Side-chain changes in a minibinder against a Flavobacterium Roadblock/LAMTOR2 protein

The target was a Roadblock/LAMTOR2 domain-containing protein from Flavobacterium.

Target sequence: MLQQIIENTGIESALLFDANSNVIDSYNMDTPKRIAAMSNTIFEMCKGLTEDLKENNLNQIIIKGEALLIIGNKINNDKYLVSITKDITKLGLLLKVVDNLSNELI

Starting minibinder sequence: SYEEAKKMTKEELNAVFEEYYKKAQELGKQGKKYEAYFTALAYLVNYGVDDDLAEEHGKEFAKLLRKIRKNN

A model of the two together, with the target as the first chain:
């Protein structure tokens, strides 16, 4: 399912998982269950932070390095998408791509 | 480290998990939610070497951390 949706988008790896850390689908990822567990934990940490700052609706996490971009999206209360690429030069385009993918995965 | 943990048995990994889970749970009871989050993440990063165990342990941490977050 993910492979067909992300073909030709510039996304190199993707992971769809639920709020209980179950992998729903993955693409091009060696350890999807470990990454899902770590990603879910990171989402819980970020939710805790935004709630402490009086924001209850965390929708997206962006981790931008020099050679790696990780975008985490809340699809709904039960599903999350993590998208990974090494091509960081087109962040704006990739954000739009990920938003479209997130809407397709509702 | 992750590479050293690859040499551990599943029994050893479960024992380490139980230590980290207990520590995270106790930190949550003390109201130290961020320390509990970090404890769970440290386990998964350093010891999540078996994909099936990482799934099981990740599920337990997901439940625990969500409870800690909502109670604080």
């Amino acid at each position: 399912m993910l492979q067909q949706i992300i073909e030709n988008t510039g996304i190199e790896s993707a992971l769809l998982f639920d709020a209980n850390s179950n992998v729903i689908d993955s693409y091009n990822m060696d350890t999807p269950k470990r990454i899902a567990a770590m990603s879910n934990t990171i989402f819980e940490m970020c939710k805790g932070l935004t709630e402490d700052l009086k924001e209850n609706n965390l929708n997206q996490i962006i981790i931008k390095g020099e050679a790696l971009l990780i975008i985490g999206n809340k699809i709904n209360n039960d599903k999350y998408l993590v998208s990974i690429t090494k091509d960081i030069t087109k962040l704006g385009l990739l954000l739009k791509v990920v938003d479209n993918l997130s809407n397709e995965l509702i | 480290s992750y590479e050293e943990a690859k040499k551990m048995t599943k029994e050893e990994l479960n024992a380490v998990f139980e230590e980290y889970y207990k520590k995270a749970q106790e930190l949550g009871k003390q109201g130290k939610k961020y320390e509990a989050y970090f404890t769970a993440l440290a386990y998964l990063v350093n010891y999540g070497v078996d994909d099936d165990l990482a799934e099981e342990h990740g599920k337990e941490f997901a439940k625990l951390l969500r409870k800690i977050r909502k109670n604080n």

All structures and binding effects described here are model predictions, and experiments might show something different.

The first variant, G48S, was a better predicted binder than the starting design. The glycine, in a binder loop, had only grazed target R34, whereas serine lay against that arginine and hydrogen-bonded to it. Binder D51 lost its hydrogen bond to the backbone of the same arginine, but the small polar side chain apparently more than compensated. This variant became the reference, the best design so far and the basis for further changes.

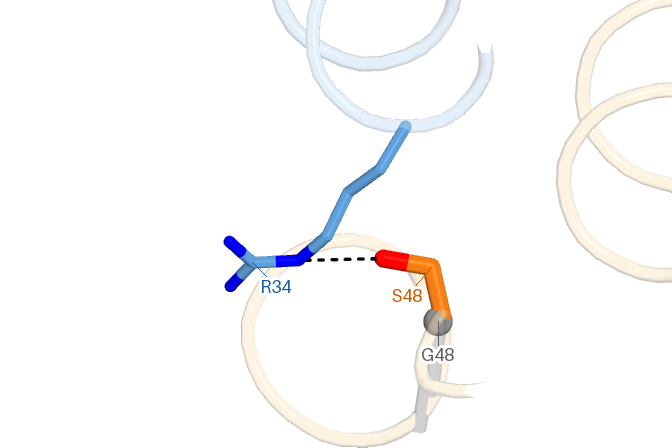
G48S beside target R34, with the old side chain in gray, the new one in orange and the target in blue. In every panel, a dashed line is a polar contact in that particular model; the discussion ignores those that don't recur across predictions.

V45Y, in binder helix 3, left predicted binding about level with the reference. Like valine, tyrosine rested against target M38 and hydrogen-bonded through its backbone to target R34. A backbone bond needs no particular side chain, and the ring found no new partner. Valine was kept.

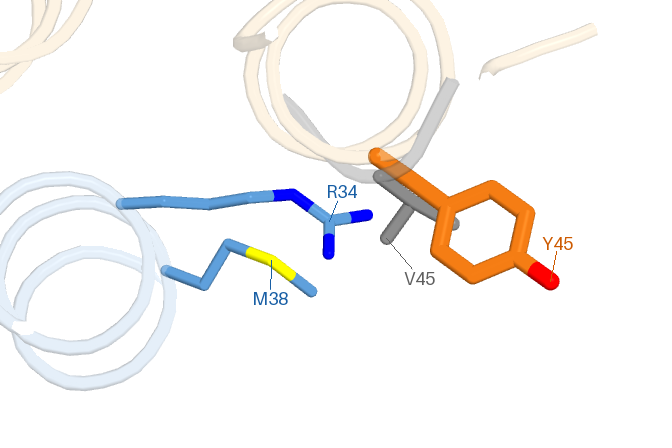
V45Y with target R34 and M38.

Combining A62L and L65F in helix 4 gave a poorer predicted binder. Leucine kept the alanine's contact with target N20 and also reached target E44, while phenylalanine met target T41 and E44 as its predecessor had. Binder R69 lost contact with target G48, although binder D51 gained hydrogen bonds to the target backbone. Enlarging both side chains may have crowded the area around target E44, but their effects could not be separated. The pair was dropped.

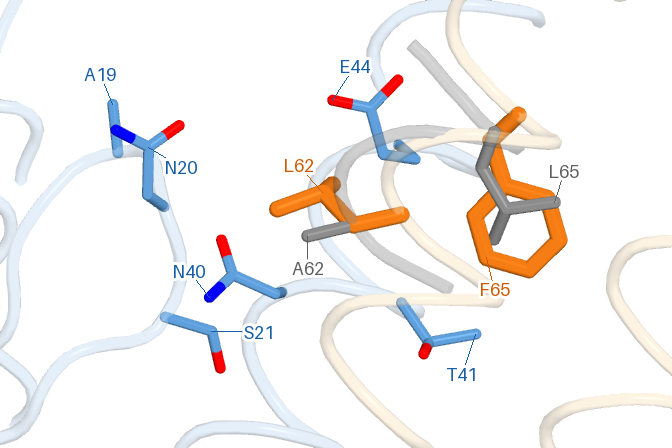
A62L and L65F near target N20, T41 and E44.

With E55W, also in helix 4, the design was a far poorer predicted binder. The glutamate had lain along target K33 and formed a salt bridge with it. The variant could not be placed reliably on the target, so its contacts were unknown. Losing the charge pair, adding a bulky ring, or both could have been responsible.

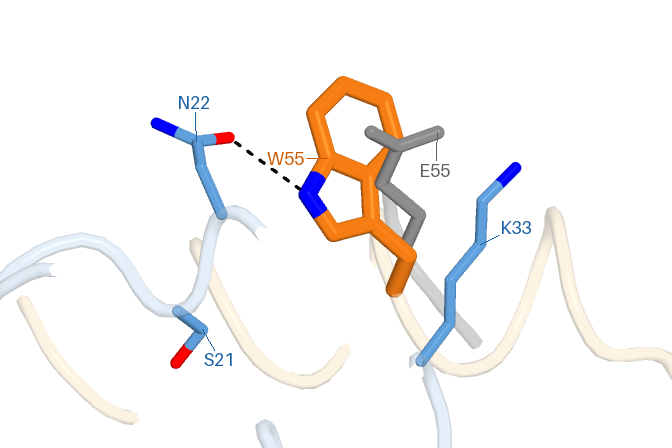
E55W with target S21, N22 and K33.

Y37R in helix 3 and S48A in the loop together produced a far poorer predicted binder, again without a dependable model of the complex. In the reference, the tyrosine covered target M45 and the serine bonded to target R34. Arginine is a charged partner for a nonpolar methionine, and alanine has no hydroxyl, so either change could have done harm.

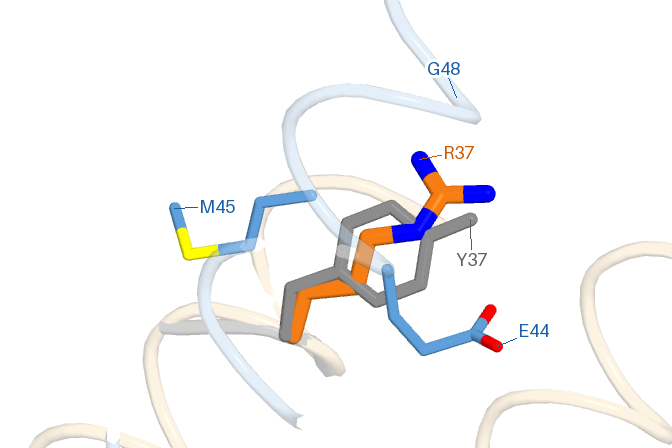
Y37R near target E44, M45 and G48.

The V45M variant was neither a better nor a poorer predicted binder and was not adopted. Methionine preserved the contact with target M38 and the bond from the binder backbone to target R34. Together with V45Y, this suggested that the position had room for larger hydrophobic side chains but gained little from them.

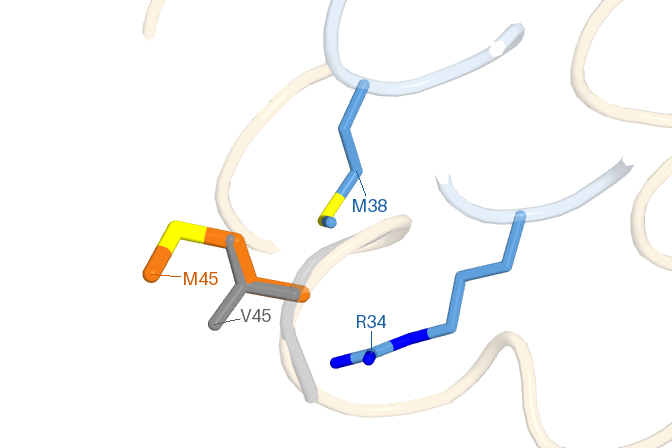
V45M beside target R34 and M38.

Pairing Y2R in helix 1 with S48A made a far poorer predicted binder. Both original residues had rested against target R34, and the variant had no trustworthy bound arrangement. A tyrosine ring can lie favorably against arginine, whereas another arginine would tend to repel it. The serine hydroxyl was removed too, so neither change could be blamed alone.

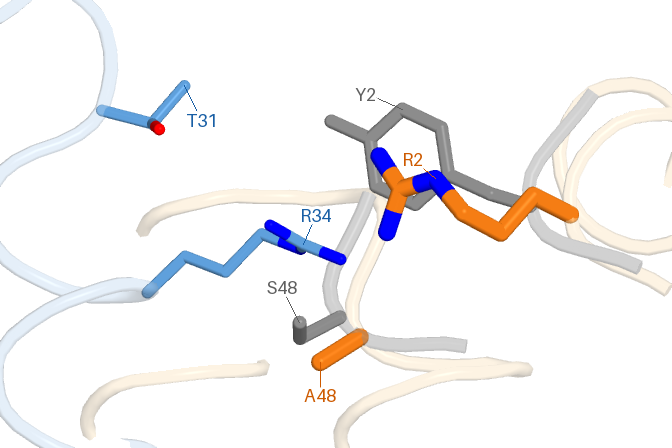
Y2R and S48A with target T31 and R34.

A variant carrying E55Y and R69K, both in helix 4, was a far poorer predicted binder, and its position on the target was too uncertain to assign contacts. The glutamate had formed a salt bridge with target K33, and the arginine with target E44 and E51. As with E55W, a ring replaced the acid, which may have been enough to explain the result. Lysine kept the positive charge at 69, but might have spanned two acids less readily than arginine.

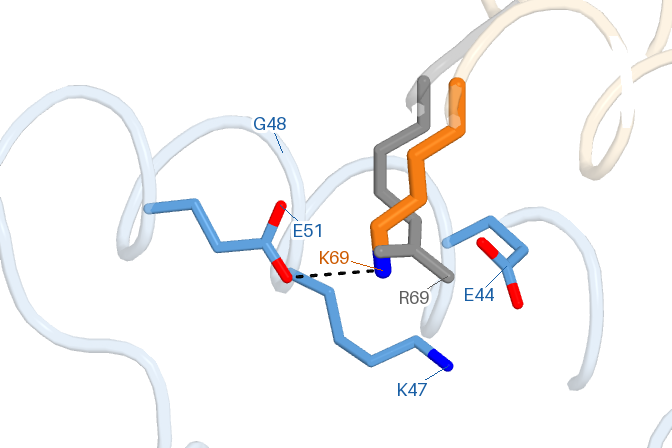
R69K near target E44, K47, G48 and E51.

F38I in helix 3 and A62I in helix 4 yielded a predicted binder comparable to the reference. Binder I38 only brushed target M45, which the phenylalanine had pressed against, and position 62 exchanged target N20 for N40 and E44. Binder R66 gained a salt bridge with target E44, but binder L65 lost its hold on target T41 and E44, and binder Y34 lost its bond to the backbone of target L49. Gains and losses may have cancelled, and neither change was kept.

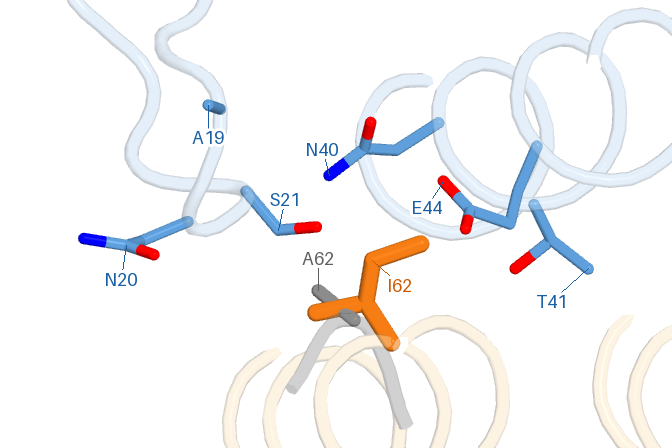
A62I near target N20, N40 and E44.

S48M resulted in a far poorer predicted binder. Methionine touched target R34 and extended to A37, but gave up the serine's hydrogen bond. Elsewhere, binder L41 came away from target M38 and I42, and binder Y34 no longer bonded to the backbone of target L49. Despite some new contacts nearby, the longer side chain seemed to have disturbed the seating of helix 3.

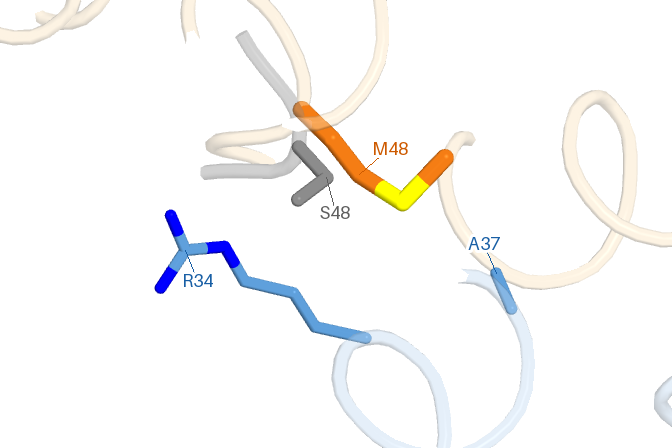
S48M with target R34 and A37.

Reversing a charge in helix 4 with R69E also gave a far poorer predicted binder. The arginine had formed salt bridges with target E44 and E51, although it lay close to the positive target K47. Glutamate put a negative charge beside those same acids, and binder L65 lost contact with target E44. Attraction turning into repulsion was the likely cause.

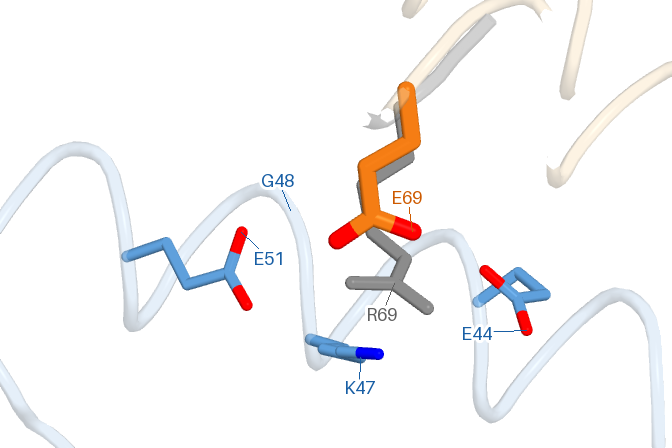
R69E among target E44, K47, G48 and E51.

The single change Y2K made the design a far poorer predicted binder, with no reliable placement on the target. It replaced the ring lying against target R34 with a flexible, positive side chain. As Y2R had hinted, this spot appeared to need the aromatic contact, to reject positive charge, or both.

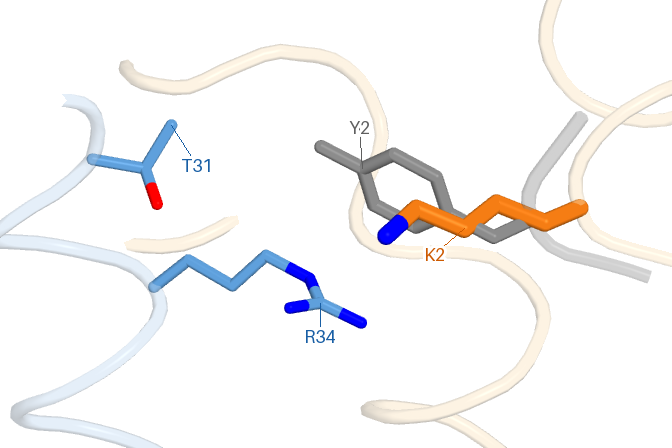
Y2K beside target T31 and R34.

K33R, in binder helix 3, was a poorer predicted binder than the reference. Arginine retained the lysine's salt bridge with target D52, while the neighboring binder Y34 stopped lying against target G48. The broader charged group may have displaced the tyrosine, though this small difference in contacts offered only a partial explanation.

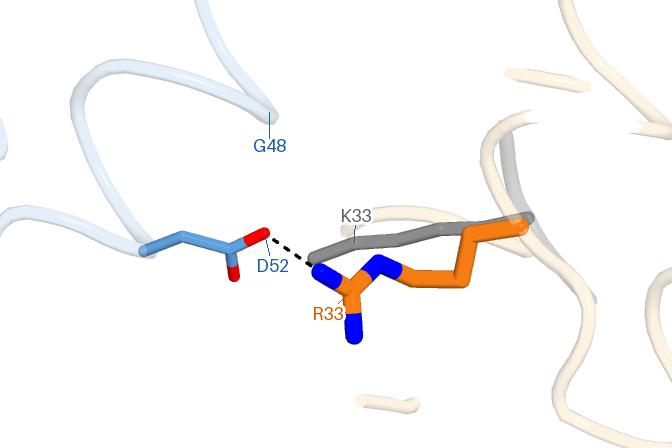
Binder K33R with target G48 and D52.

E60K in helix 4 left predicted binding essentially unchanged. Neither glutamate nor lysine made a lasting contact with the target, which probably explained why this charge reversal was tolerated. The reference still carried only G48S.

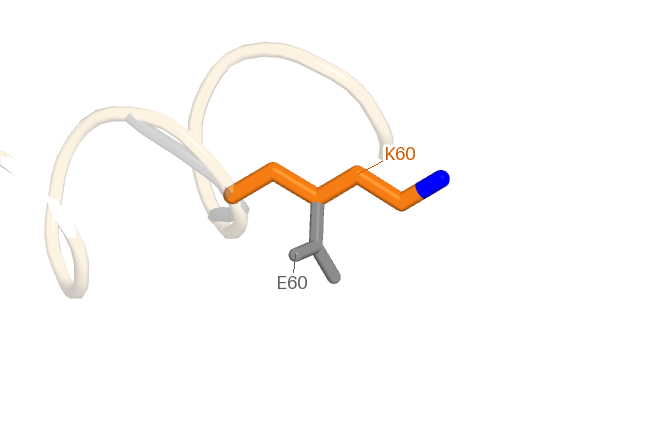
E60K, with no target residue near enough to be drawn.

K59N and L65F, both in helix 4, together made a better predicted binder. The lysine had only skimmed target N20, S21 and N22, whereas the shorter, neutral asparagine hydrogen-bonded to N22 in that polar loop. Phenylalanine kept the leucine's contacts with target T41 and E44. In helix 3, binder K33 and Y37 gained contacts with target G48 and E44, respectively, while binder Y34 and L41 no longer lay against target L49 and I42. The new hydrogen bond was a plausible contributor, but neither change was tested alone. Both were carried into the new reference.

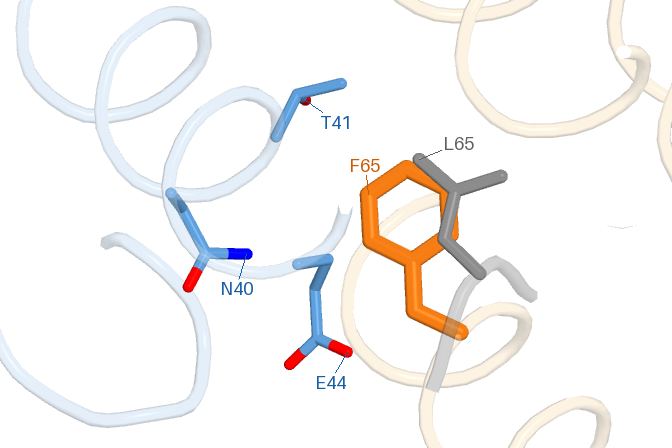
L65F near target N40, T41 and E44.

N59Q gave an equivalent predicted binder and was not retained. Glutamine kept the hydrogen bond to target N22, suggesting that an amide of either length suited this site. Binder Y34 and L41 regained their contacts with target L49 and I42, while binder R66 lost its bond to the backbone of target A19.

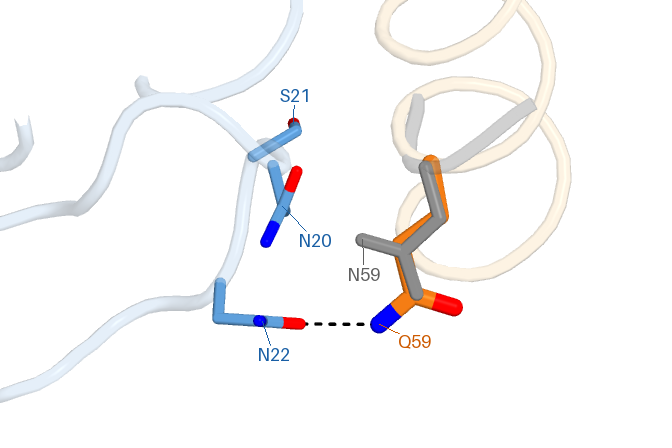
N59Q beside target N20, S21 and N22.

A variant with V45S in helix 3 and A54V in helix 4 was a poorer predicted binder. Serine maintained the backbone bond to target R34, and the new valine pressed on target K33, which alanine had scarcely reached. However, binder D52 lost its salt bridge with that lysine, and binder L41 lost contact with target M38. Extra bulk at position 54 or reduced hydrophobicity at 45 could have accounted for this, and both changes were discarded.

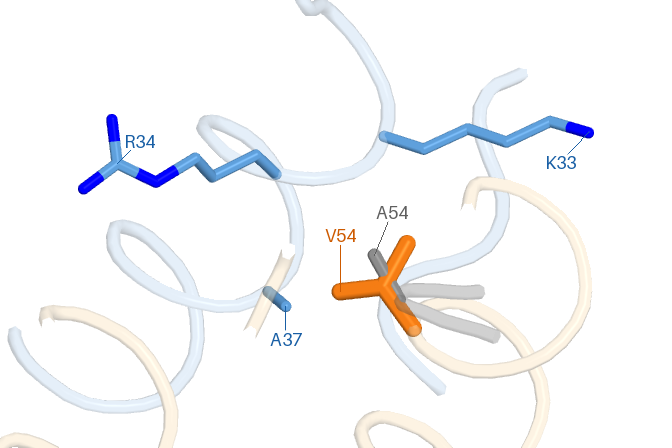
A54V with target K33, R34 and A37.

Lengthening an acidic side chain in binder helix 4 with D51E produced a better predicted binder. The aspartate had made only marginal contact with target K33. Glutamate lay against target T31 and K33 and hydrogen-bonded to the backbone of target K33 and R34. Its extra methylene probably brought the carboxylate within reach of the amide groups exposed at the start of that target helix. Binder L41 and A54 also gained contacts with target I42 and R34, respectively, and the variant became the reference.

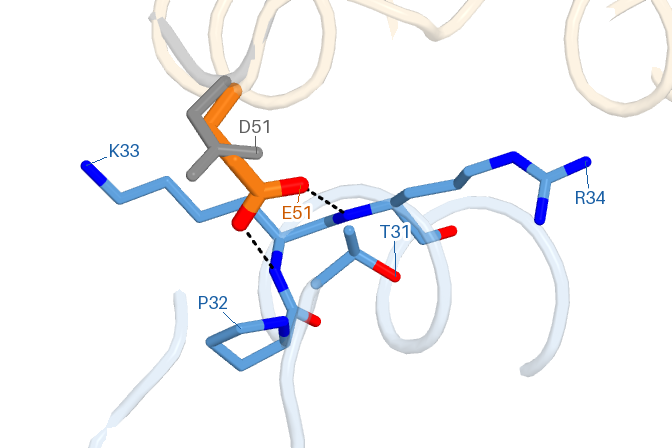
Binder D51E with target T31, P32, K33 and R34.

L41V in helix 3, combined with R69N in helix 4, gave a poorer predicted binder. Leucine had spanned target M38, T41, I42 and M45, but the shorter valine hardly reached T41 and M45. Asparagine hydrogen-bonded to the side chain and backbone of target E44, in place of the arginine's salt bridges with target E44 and E51. Binder Y34 also lost contacts with target G48 and L49. Reduced hydrophobic contact and lost charge pairing may both have contributed, and the reference was kept.

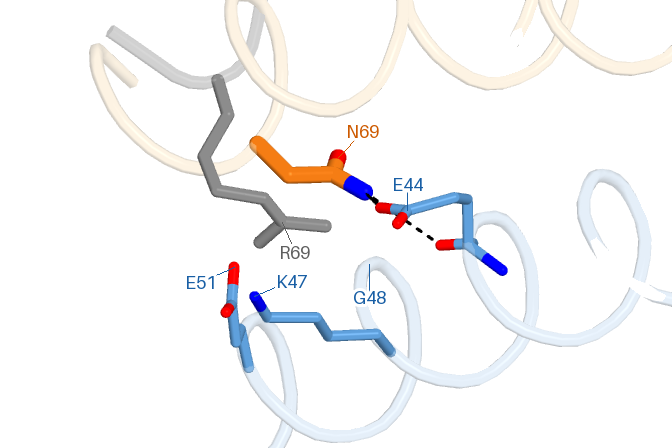
R69N near target E44, K47, G48 and E51.

The best design overall carried G48S, D51E, K59N and L65F. It was a far better predicted binder than the starting design, and its interface was modelled with confidence.

Final sequence: SYEEAKKMTKEELNAVFEEYYKKAQELGKQGKKYEAYFTALAYLVNYSVDEDLAEEHGNEFAKLFRKIRKNN

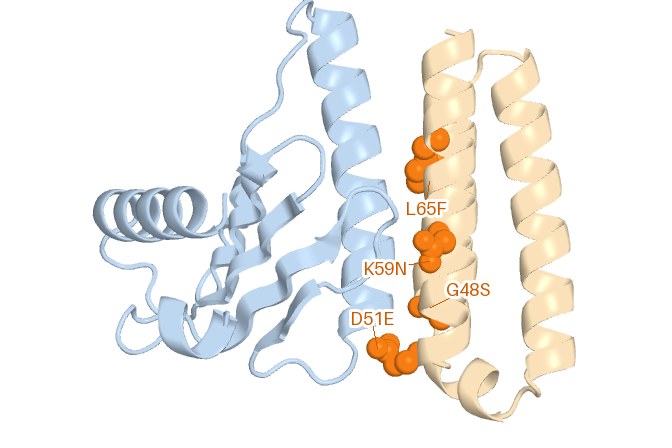
The final complex, with the target in pale blue, the binder in pale orange and the side chains that differ from the start as orange spheres.

Around target K33 and R34, the predictions favored a tyrosine at binder position 2, a small hydrogen-bonding serine at 48, a glutamate at 51 to reach the target backbone, and acids at 52 and 55 to pair with the lysine. Over the hydrophobic patch of target M38, I42 and M45, the favored design kept binder L41 with the aromatic Y37 and F38, although each was only changed alongside another residue. Further along, binder K33 and Y34 engaged target G48, L49 and D52, and binder R69 bridged target E44 and E51. An amide at binder position 59, facing target N22, was favored in combination with binder F65.

The predictions argued against lysine at binder position 2, methionine at 48, tryptophan at 55, an acid at 69 and even the conservative arginine at 33. Larger hydrophobic side chains at 45 and a reversed charge at 60 were tolerated, but offered no predicted gain in binding.